# Designing along the strand edges of topoisomerase I damage affected protein 2

The edge of a β-strand poses an awkward chemical problem. Its backbone offers hydrogen bonds to almost any extended chain, so a partner must distinguish itself through side chains that suit the surrounding greasy and charged surfaces. Here a 93-residue minibinder faced that problem on topoisomerase I damage affected protein 2, from Agaricomycetes. All structures and outcomes below came from computer prediction rather than measurement, and real binding may differ.

Target sequence: MRSPPPLSPSPRLGSSQSSPRLPGLSLSSRQSNASPIPRPQFDAELLKAYMKKLLATTLLNAAWPEAKDRDRVKAWMKEIGERVKERMVEIQGKGFKYVVLTQINENLGQGGRADLVCHWEDSDIVAQEVFTNHSLICICIAFAIRTS

Starting binder: QRRRLSVDPITVFFYPVYPAEALEQLREAGIEPEEEPGSDRPRAPLQKVTIDFPDDGVVVRIEDPPVKPLPEVFTDVEIDDDDPVEIIYENAQ

Predicted starting complex, target first:
């Protein structure tokens, strides 16, 4: 039983490099009468780009609220989690279980990071994004775990 | 539905990277920071989150450290699954 690979960001770098200018409109499905074999892949790079934009947009000019207004932090986390989950379903609607963790902490001059420990199958995806401003740090981690 | 993970849960450790003055406050509070070779910024876990997938549910454990001088932290979990979800908070701040 081999240990899982460390949570390296590159699951199969040699085969996963995107070829972004491959013609998507080409007749790659030119066997038009052949049934394509559905093998859902989860586009982690698309998700990461969305998450980065979502965190920045949601927390634009946000400041750690006064103690009486801490419900604003909970509202930010709920919005982020729900939107990331909704986006993951849009990217791939079946065959995966989705989990989204959102942490927001007050920025008192520290940095922040997360380490993950688990056993991964090749089809499992993790996406992590961090947003930092002068007042708060947000870490969002999304898991897509193939169920089929 | 098949489980794809081993029987071990997904464990996530959130670590702040502390400036030296904050580390001194942690030590005064009884928290010993972890030393990291090659770094002058030791760390202490801020929060541990464990996600376990029993046969027909999901259990999330959120463990805060037992001391107070750390940054104020909020954590939320969103799961897209029909299975029941239980969230357990330990050492809540």

The binder began by pairing with the target along two edges. Its first strand, residues 10 to 17, ran beside target G111 to V117. Its fifth strand and adjoining loops, residues 72 to 80, followed target Y98 to E106, next to a target helix bearing R70, M77 and K85. Each variant was made from, and compared with, the best design so far, called the working design.

## The fifth strand and the target helix

The first variant, T75->Q, was predicted to be a worse binder and was set aside. The binder's threonine had only grazed target M77, T102 and Q103, whereas the longer glutamine rested against Q103. However, backbone hydrogen bonds were lost from binder V17 to target G111 and from binder E72 to target E106. The extra contact may have come at the cost of good strand alignment.

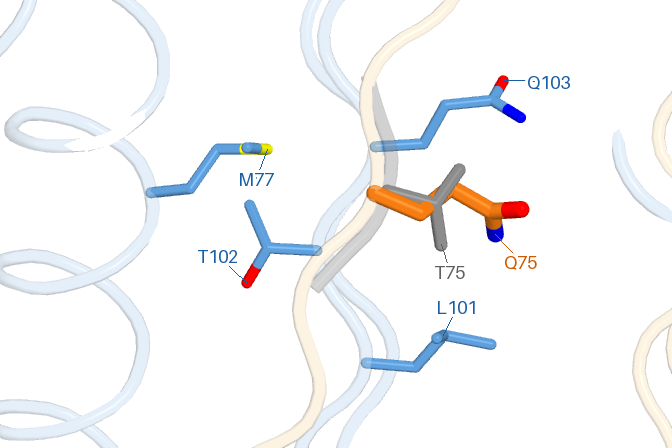
T75->Q beside target M77, L101, T102 and Q103, with the old side chain gray, the new one orange and target residues blue. The close-ups each come from a single predicted structure, whose polar contacts are dashed; only those that persist from model to model count as bonds in the text.

With F74->T, modelled recognition of the target deteriorated. The binder's phenylalanine had nestled among target W64, R70, V73, K74 and M77. Threonine preserved the backbone hydrogen bond to target I104, but of that group it reached only M77. It was probably too short for this recess, and F74 stayed.

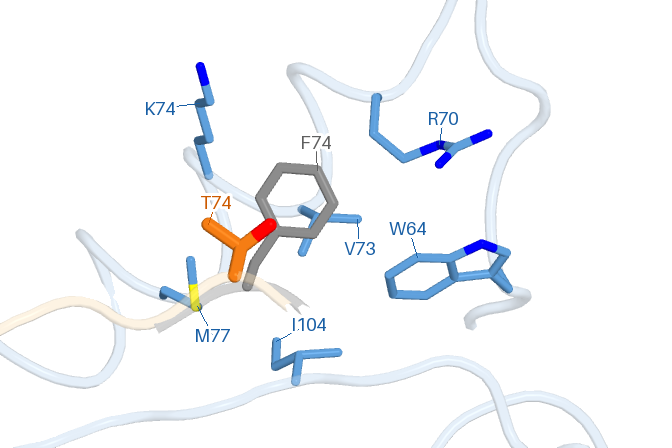
F74->T among target W64, R70, V73, K74, M77 and I104.

When D76->T was tried, the working design remained the better predicted binder. Both side chains lay against target M77, and the backbone bond to target T102 survived. Further along, though, binder E78 lost its packing with target E82 and K85. The mutation also removed a negative charge near target K78, which may have mattered even without a salt bridge.

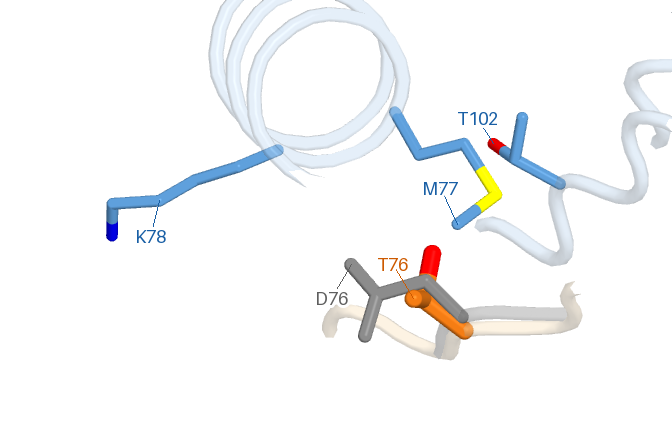
D76->T near target M77, K78 and T102.

## The rim of the interface

L5->M was assessed as probably neutral for binding and was not kept. In the binder's N-terminal loop, leucine had brushed target D124 and I145, while methionine settled against target T147. Trading one flexible hydrophobic side chain for another at the periphery apparently changed little.

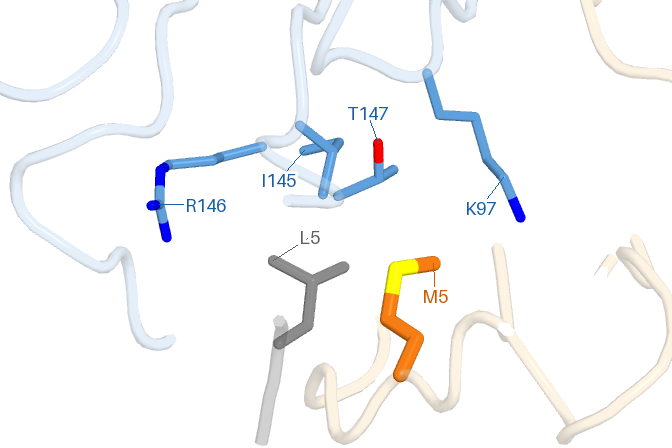
L5->M near target K97, I145, R146 and T147, with the old binder laid onto the new pose.

With E36->D, predicted recognition improved, and the variant became the working design. On the binder's second strand, glutamate had made only glancing contact with target R113. Aspartate, one methylene shorter, formed a salt bridge with it, although binder Y15 lost its packing against target D115. Since the charge was unchanged, the benefit plausibly came from holding the carboxylate in a better position.

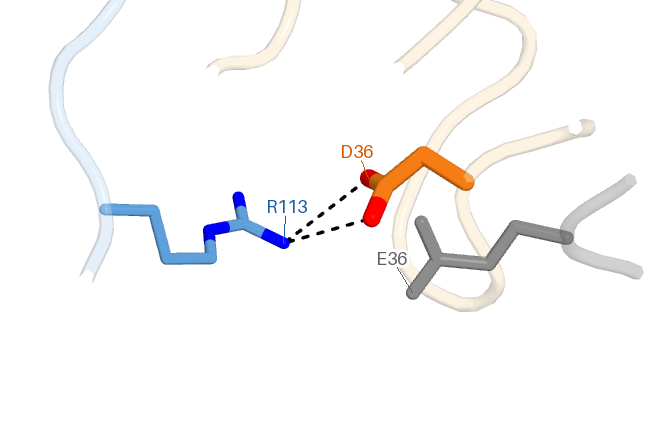
E36->D beside target R113.

## Charges facing the helix

On making D76->N, the working design kept its lead in predicted binding. Asparagine retained the contact with target M77 and the backbone bond to target T102. Binder E78 gained a salt bridge to target K78 but lost its packing on target K85, and binder P19 left target G109. Asparagine is nearly aspartate's shape without its charge, so this result, together with the threonine one, suggested that the negative charge was useful.

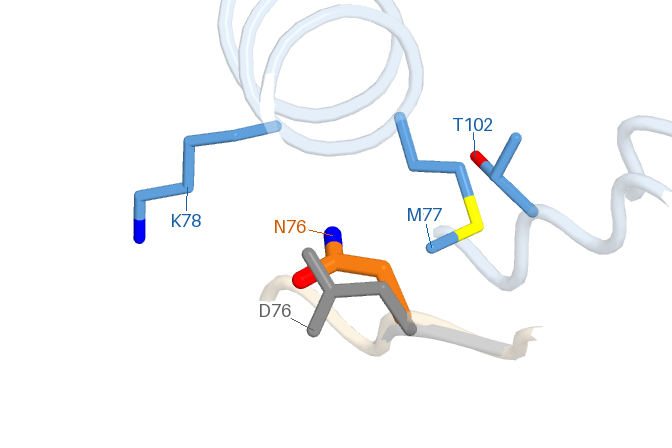
D76->N near target M77, K78 and T102.

E78->V came out as a probably neutral change, so glutamate remained. Valine kept the packing against target G81, E82 and K85 and the backbone bond to target V100. It gave up a salt bridge with K85 but also escaped the like charge of E82, and the two effects may have cancelled.

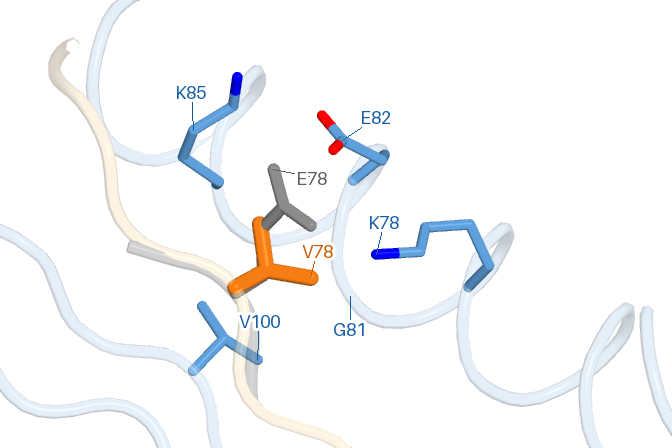
E78->V facing target K78, G81, E82, K85 and V100.

After Q1->G, at the binder's distant N-terminus, computed recognition deteriorated sharply, and the mutation was dropped. Neither residue held a steady contact with the target. Elsewhere, binder L46 lost touch with target N105 and binder E72 moved away from the like charge of target E106, but these shifts did not explain so large a fall.

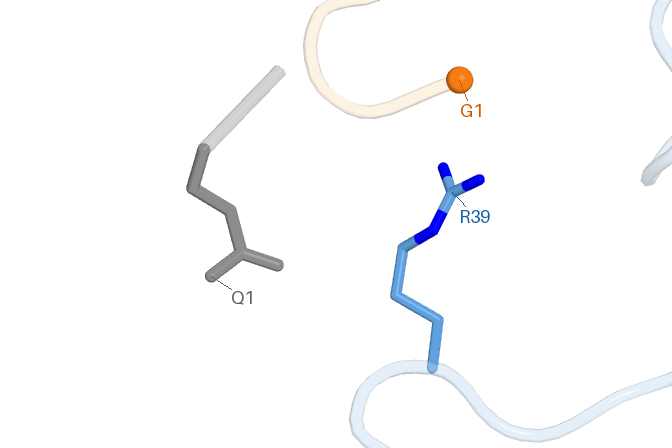
Q1->G with target R39, the old binder laid onto the new pose.

With E78->R, the working design was again expected to be the better binder. Arginine kept the backbone bond to target V100 and the contact with G81, but left E82 and K85 and lay against target K78, positive charge beside positive charge. Because valine had been tolerated without a salt bridge, this repulsion and the lost packing were the likelier causes.

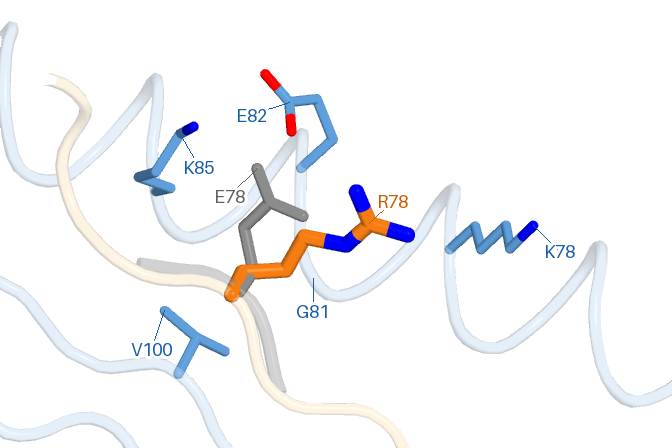
E78->R facing target K78, G81, E82, K85 and V100.

## The first strand and the target sheet

F14->V was judged a probably worse binder and was discarded. The binder's aromatic ring had spanned target L101, Q103, A114, I139 and I141, a largely hydrophobic patch of sheet. Valine reached only Q103. New contacts elsewhere, including binder V12 with target L116 and binder V77 with target L101, apparently could not make up for leaving the patch poorly filled.

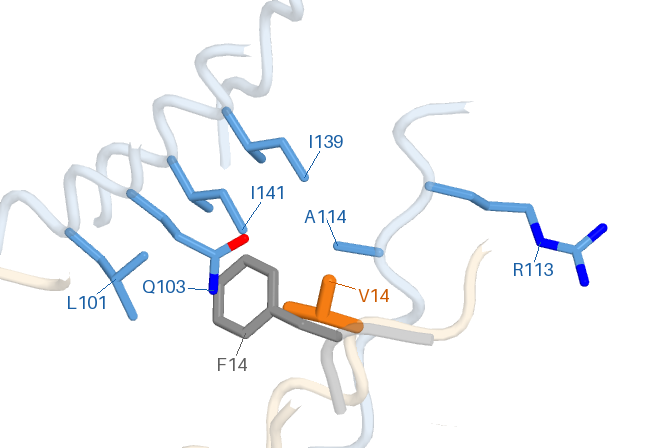
F14->V over target L101, Q103, R113, A114, I139 and I141.

With F13->L, modelled recognition declined, and phenylalanine stayed. Leucine maintained the backbone bond to target D115 but no longer lay on target V117. Binder Y18, L46 and P71 also lost contact with target Q110, N105 and L108, respectively. With changes so widely spread, the decline could not be pinned on V117 alone.

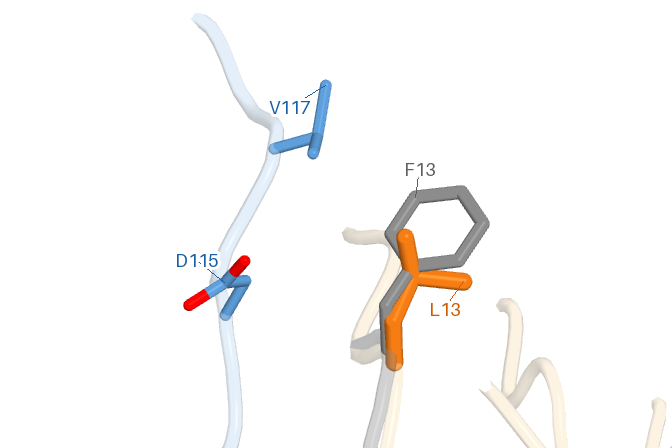
F13->L beside target D115 and V117.

When P16->A and V17->I were made together, the working design was outperformed in the prediction, and both mutations were carried forward. Alanine touched target Q110 as proline had. Isoleucine kept the backbone bond to target G111 and added packing against G111 and R113. Binder Y15 regained target D115, and binder R43 formed a salt bridge with it, while several contacts disappeared, including the hydrogen bond from binder Q47 to target Q103. Removing proline may have relaxed the strand, and isoleucine offered more hydrophobic surface, but neither mutation was tested alone.

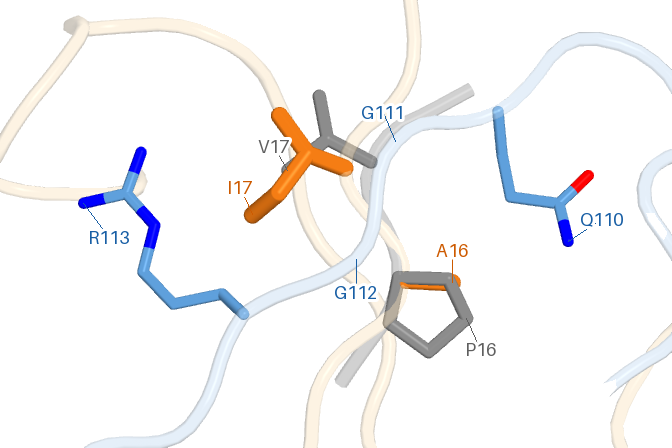
P16->A and V17->I along target Q110, G111, G112 and R113.

## Side chains along both paired edges

The combination of F74->E and E78->V was rated probably neutral for binding and was not adopted. Glutamate at binder position 74 kept target V73, M77 and the backbone bond to I104, but lost W64, R70 and K74. Binder E72 also stopped packing on R70. Valine again held target G81, E82 and K85, without either the salt bridge or the repulsion. In this setting, the ring at 74 appeared to be dispensable.

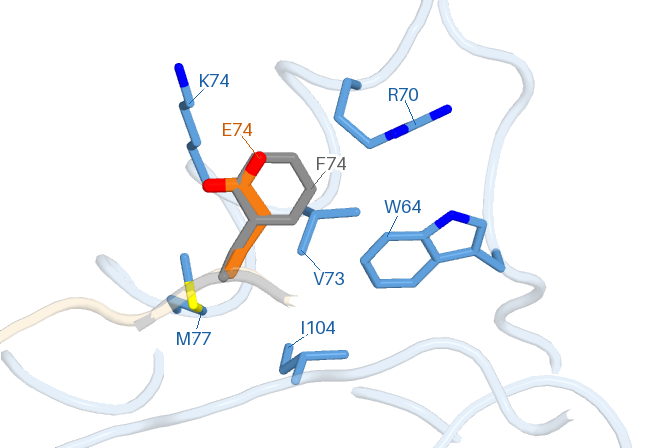
F74->E among target W64, R70, V73, K74, M77 and I104.

With I10->K and V12->E together, predicted recognition deteriorated greatly, and both were rejected. Binder I10 had rested on target C118 and F143, and V12 on target L101 and L116. Lysine found no stable contact, and glutamate merely skimmed target D115. The backbone bond from binder T11 to target V117 vanished, as did the contacts of binder D8 with H119 and F13 with V117. Burying charges against a hydrophobic surface is costly, which probably loosened this end of the strand, though the effect could not be divided between the mutations.

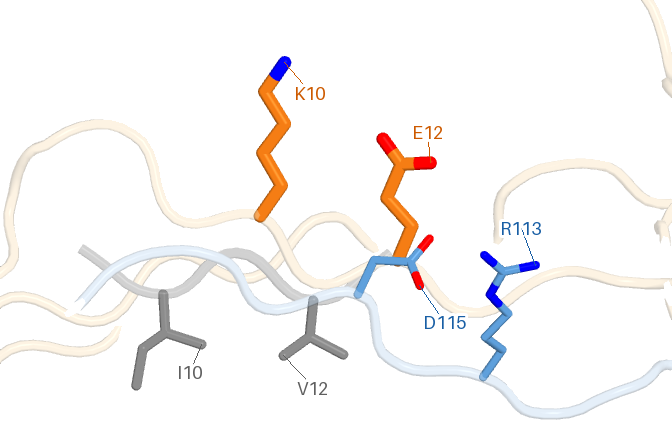
I10->K and V12->E with target R113 and D115, the old binder laid onto the new pose.

When F13->K was tried, it matched the working design in expected binding without replacing it. Like leucine, lysine kept the backbone bond to target D115 and lost target V117, while binder V12 gained target F143. Packing on V117 therefore seemed optional. The contacts did not settle why lysine was tolerated and leucine was not, and the two were tested in different working designs.

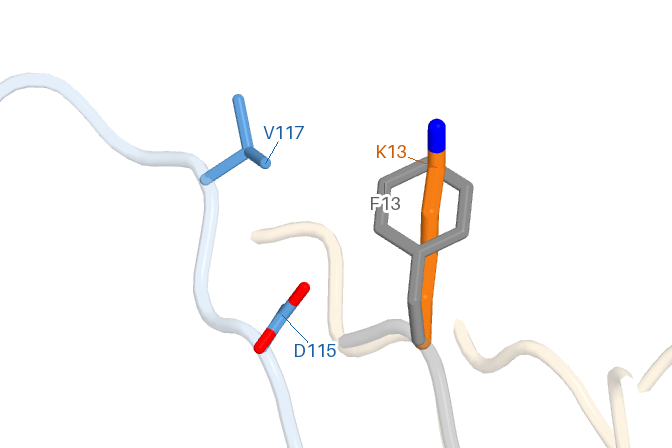
F13->K beside target D115 and V117.

F74->E alone was likewise predicted to be neutral, and F74 was retained. Glutamate lost the ring's packing on target W64 and R70, but held V73, M77 and the backbone bond to I104, and this time formed a salt bridge with target K74. Its length and charge may have suited this partly basic recess better than the short, uncharged threonine had. The salt bridge was unlikely to be the whole explanation, since the earlier double mutant had been neutral without it.

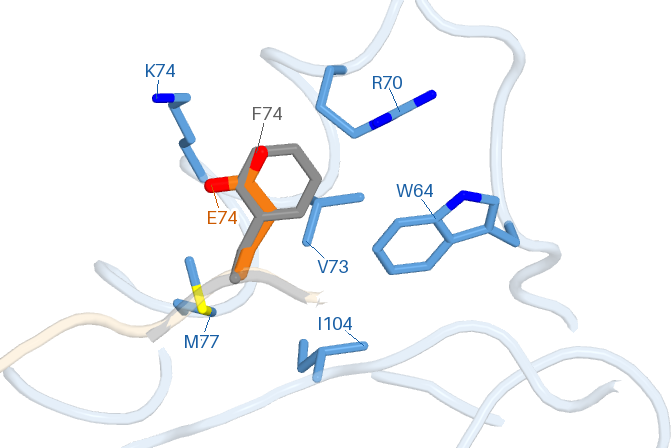
F74->E among target W64, R70, V73, K74, M77 and I104.

With A16->I and T75->H combined, computed recognition fell steeply, and neither was kept. Isoleucine still touched target Q110, and histidine, like threonine, only grazed target M77, T102 and Q103. However, binder E72 lost a hydrogen bond to target W64 and one to E106, and binder Y18 left Q110. New salt bridges from binder R4 to target E121 and D124 did not rescue the variant. The disturbance at E72 recalled T75->Q, hinting that position 75 disliked larger side chains, but isoleucine could also have been responsible.

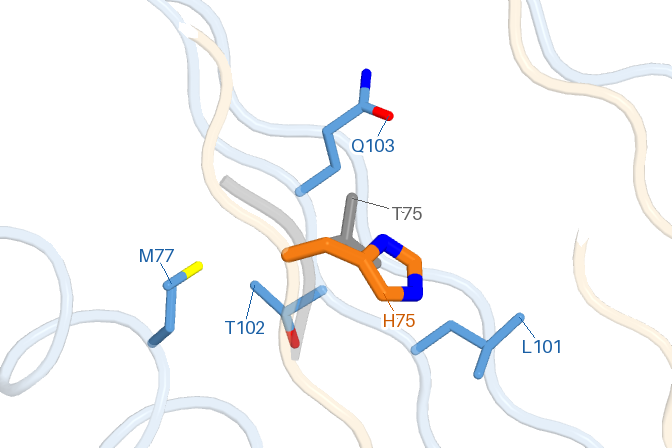
T75->H beside target M77, L101, T102 and Q103.

## What the target asked of a binder

The best design overall carried P16->A, V17->I and E36->D. It was predicted to bind far better than the starting binder, with a confidently modelled interface.

Final binder: QRRRLSVDPITVFFYAIYPAEALEQLREAGIEPEEDPGSDRPRAPLQKVTIDFPDDGVVVRIEDPPVKPLPEVFTDVEIDDDDPVEIIYENAQ

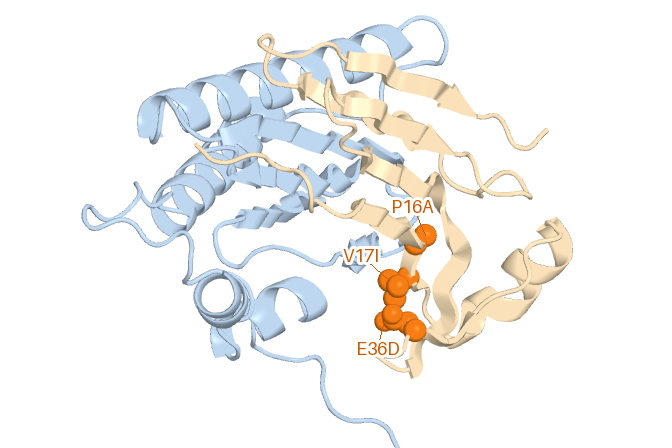
The final complex, with the target pale blue, the binder pale orange and side chains that differ from the start as orange spheres.

The predictions favored intact backbone pairing along both target edges, supported by hydrophobic side chains over the sheet. That meant a large residue such as phenylalanine at binder position 14, and nonpolar residues at 10 and 12 rather than a pair of charges. Around target Q110 to R113, they favored alanine 16 with isoleucine 17, and aspartate 36 to meet the arginine.

Toward the target helix, they preferred threonine at binder position 75, aspartate at 76, and a side chain with reach at 74, whether phenylalanine or glutamate. Position 78 accepted glutamate or valine, and position 13 phenylalanine or lysine. They disfavored threonine at 74, leucine at 13, arginine at 78 beside target K78 and, for unexplained reasons, glycine at position 1.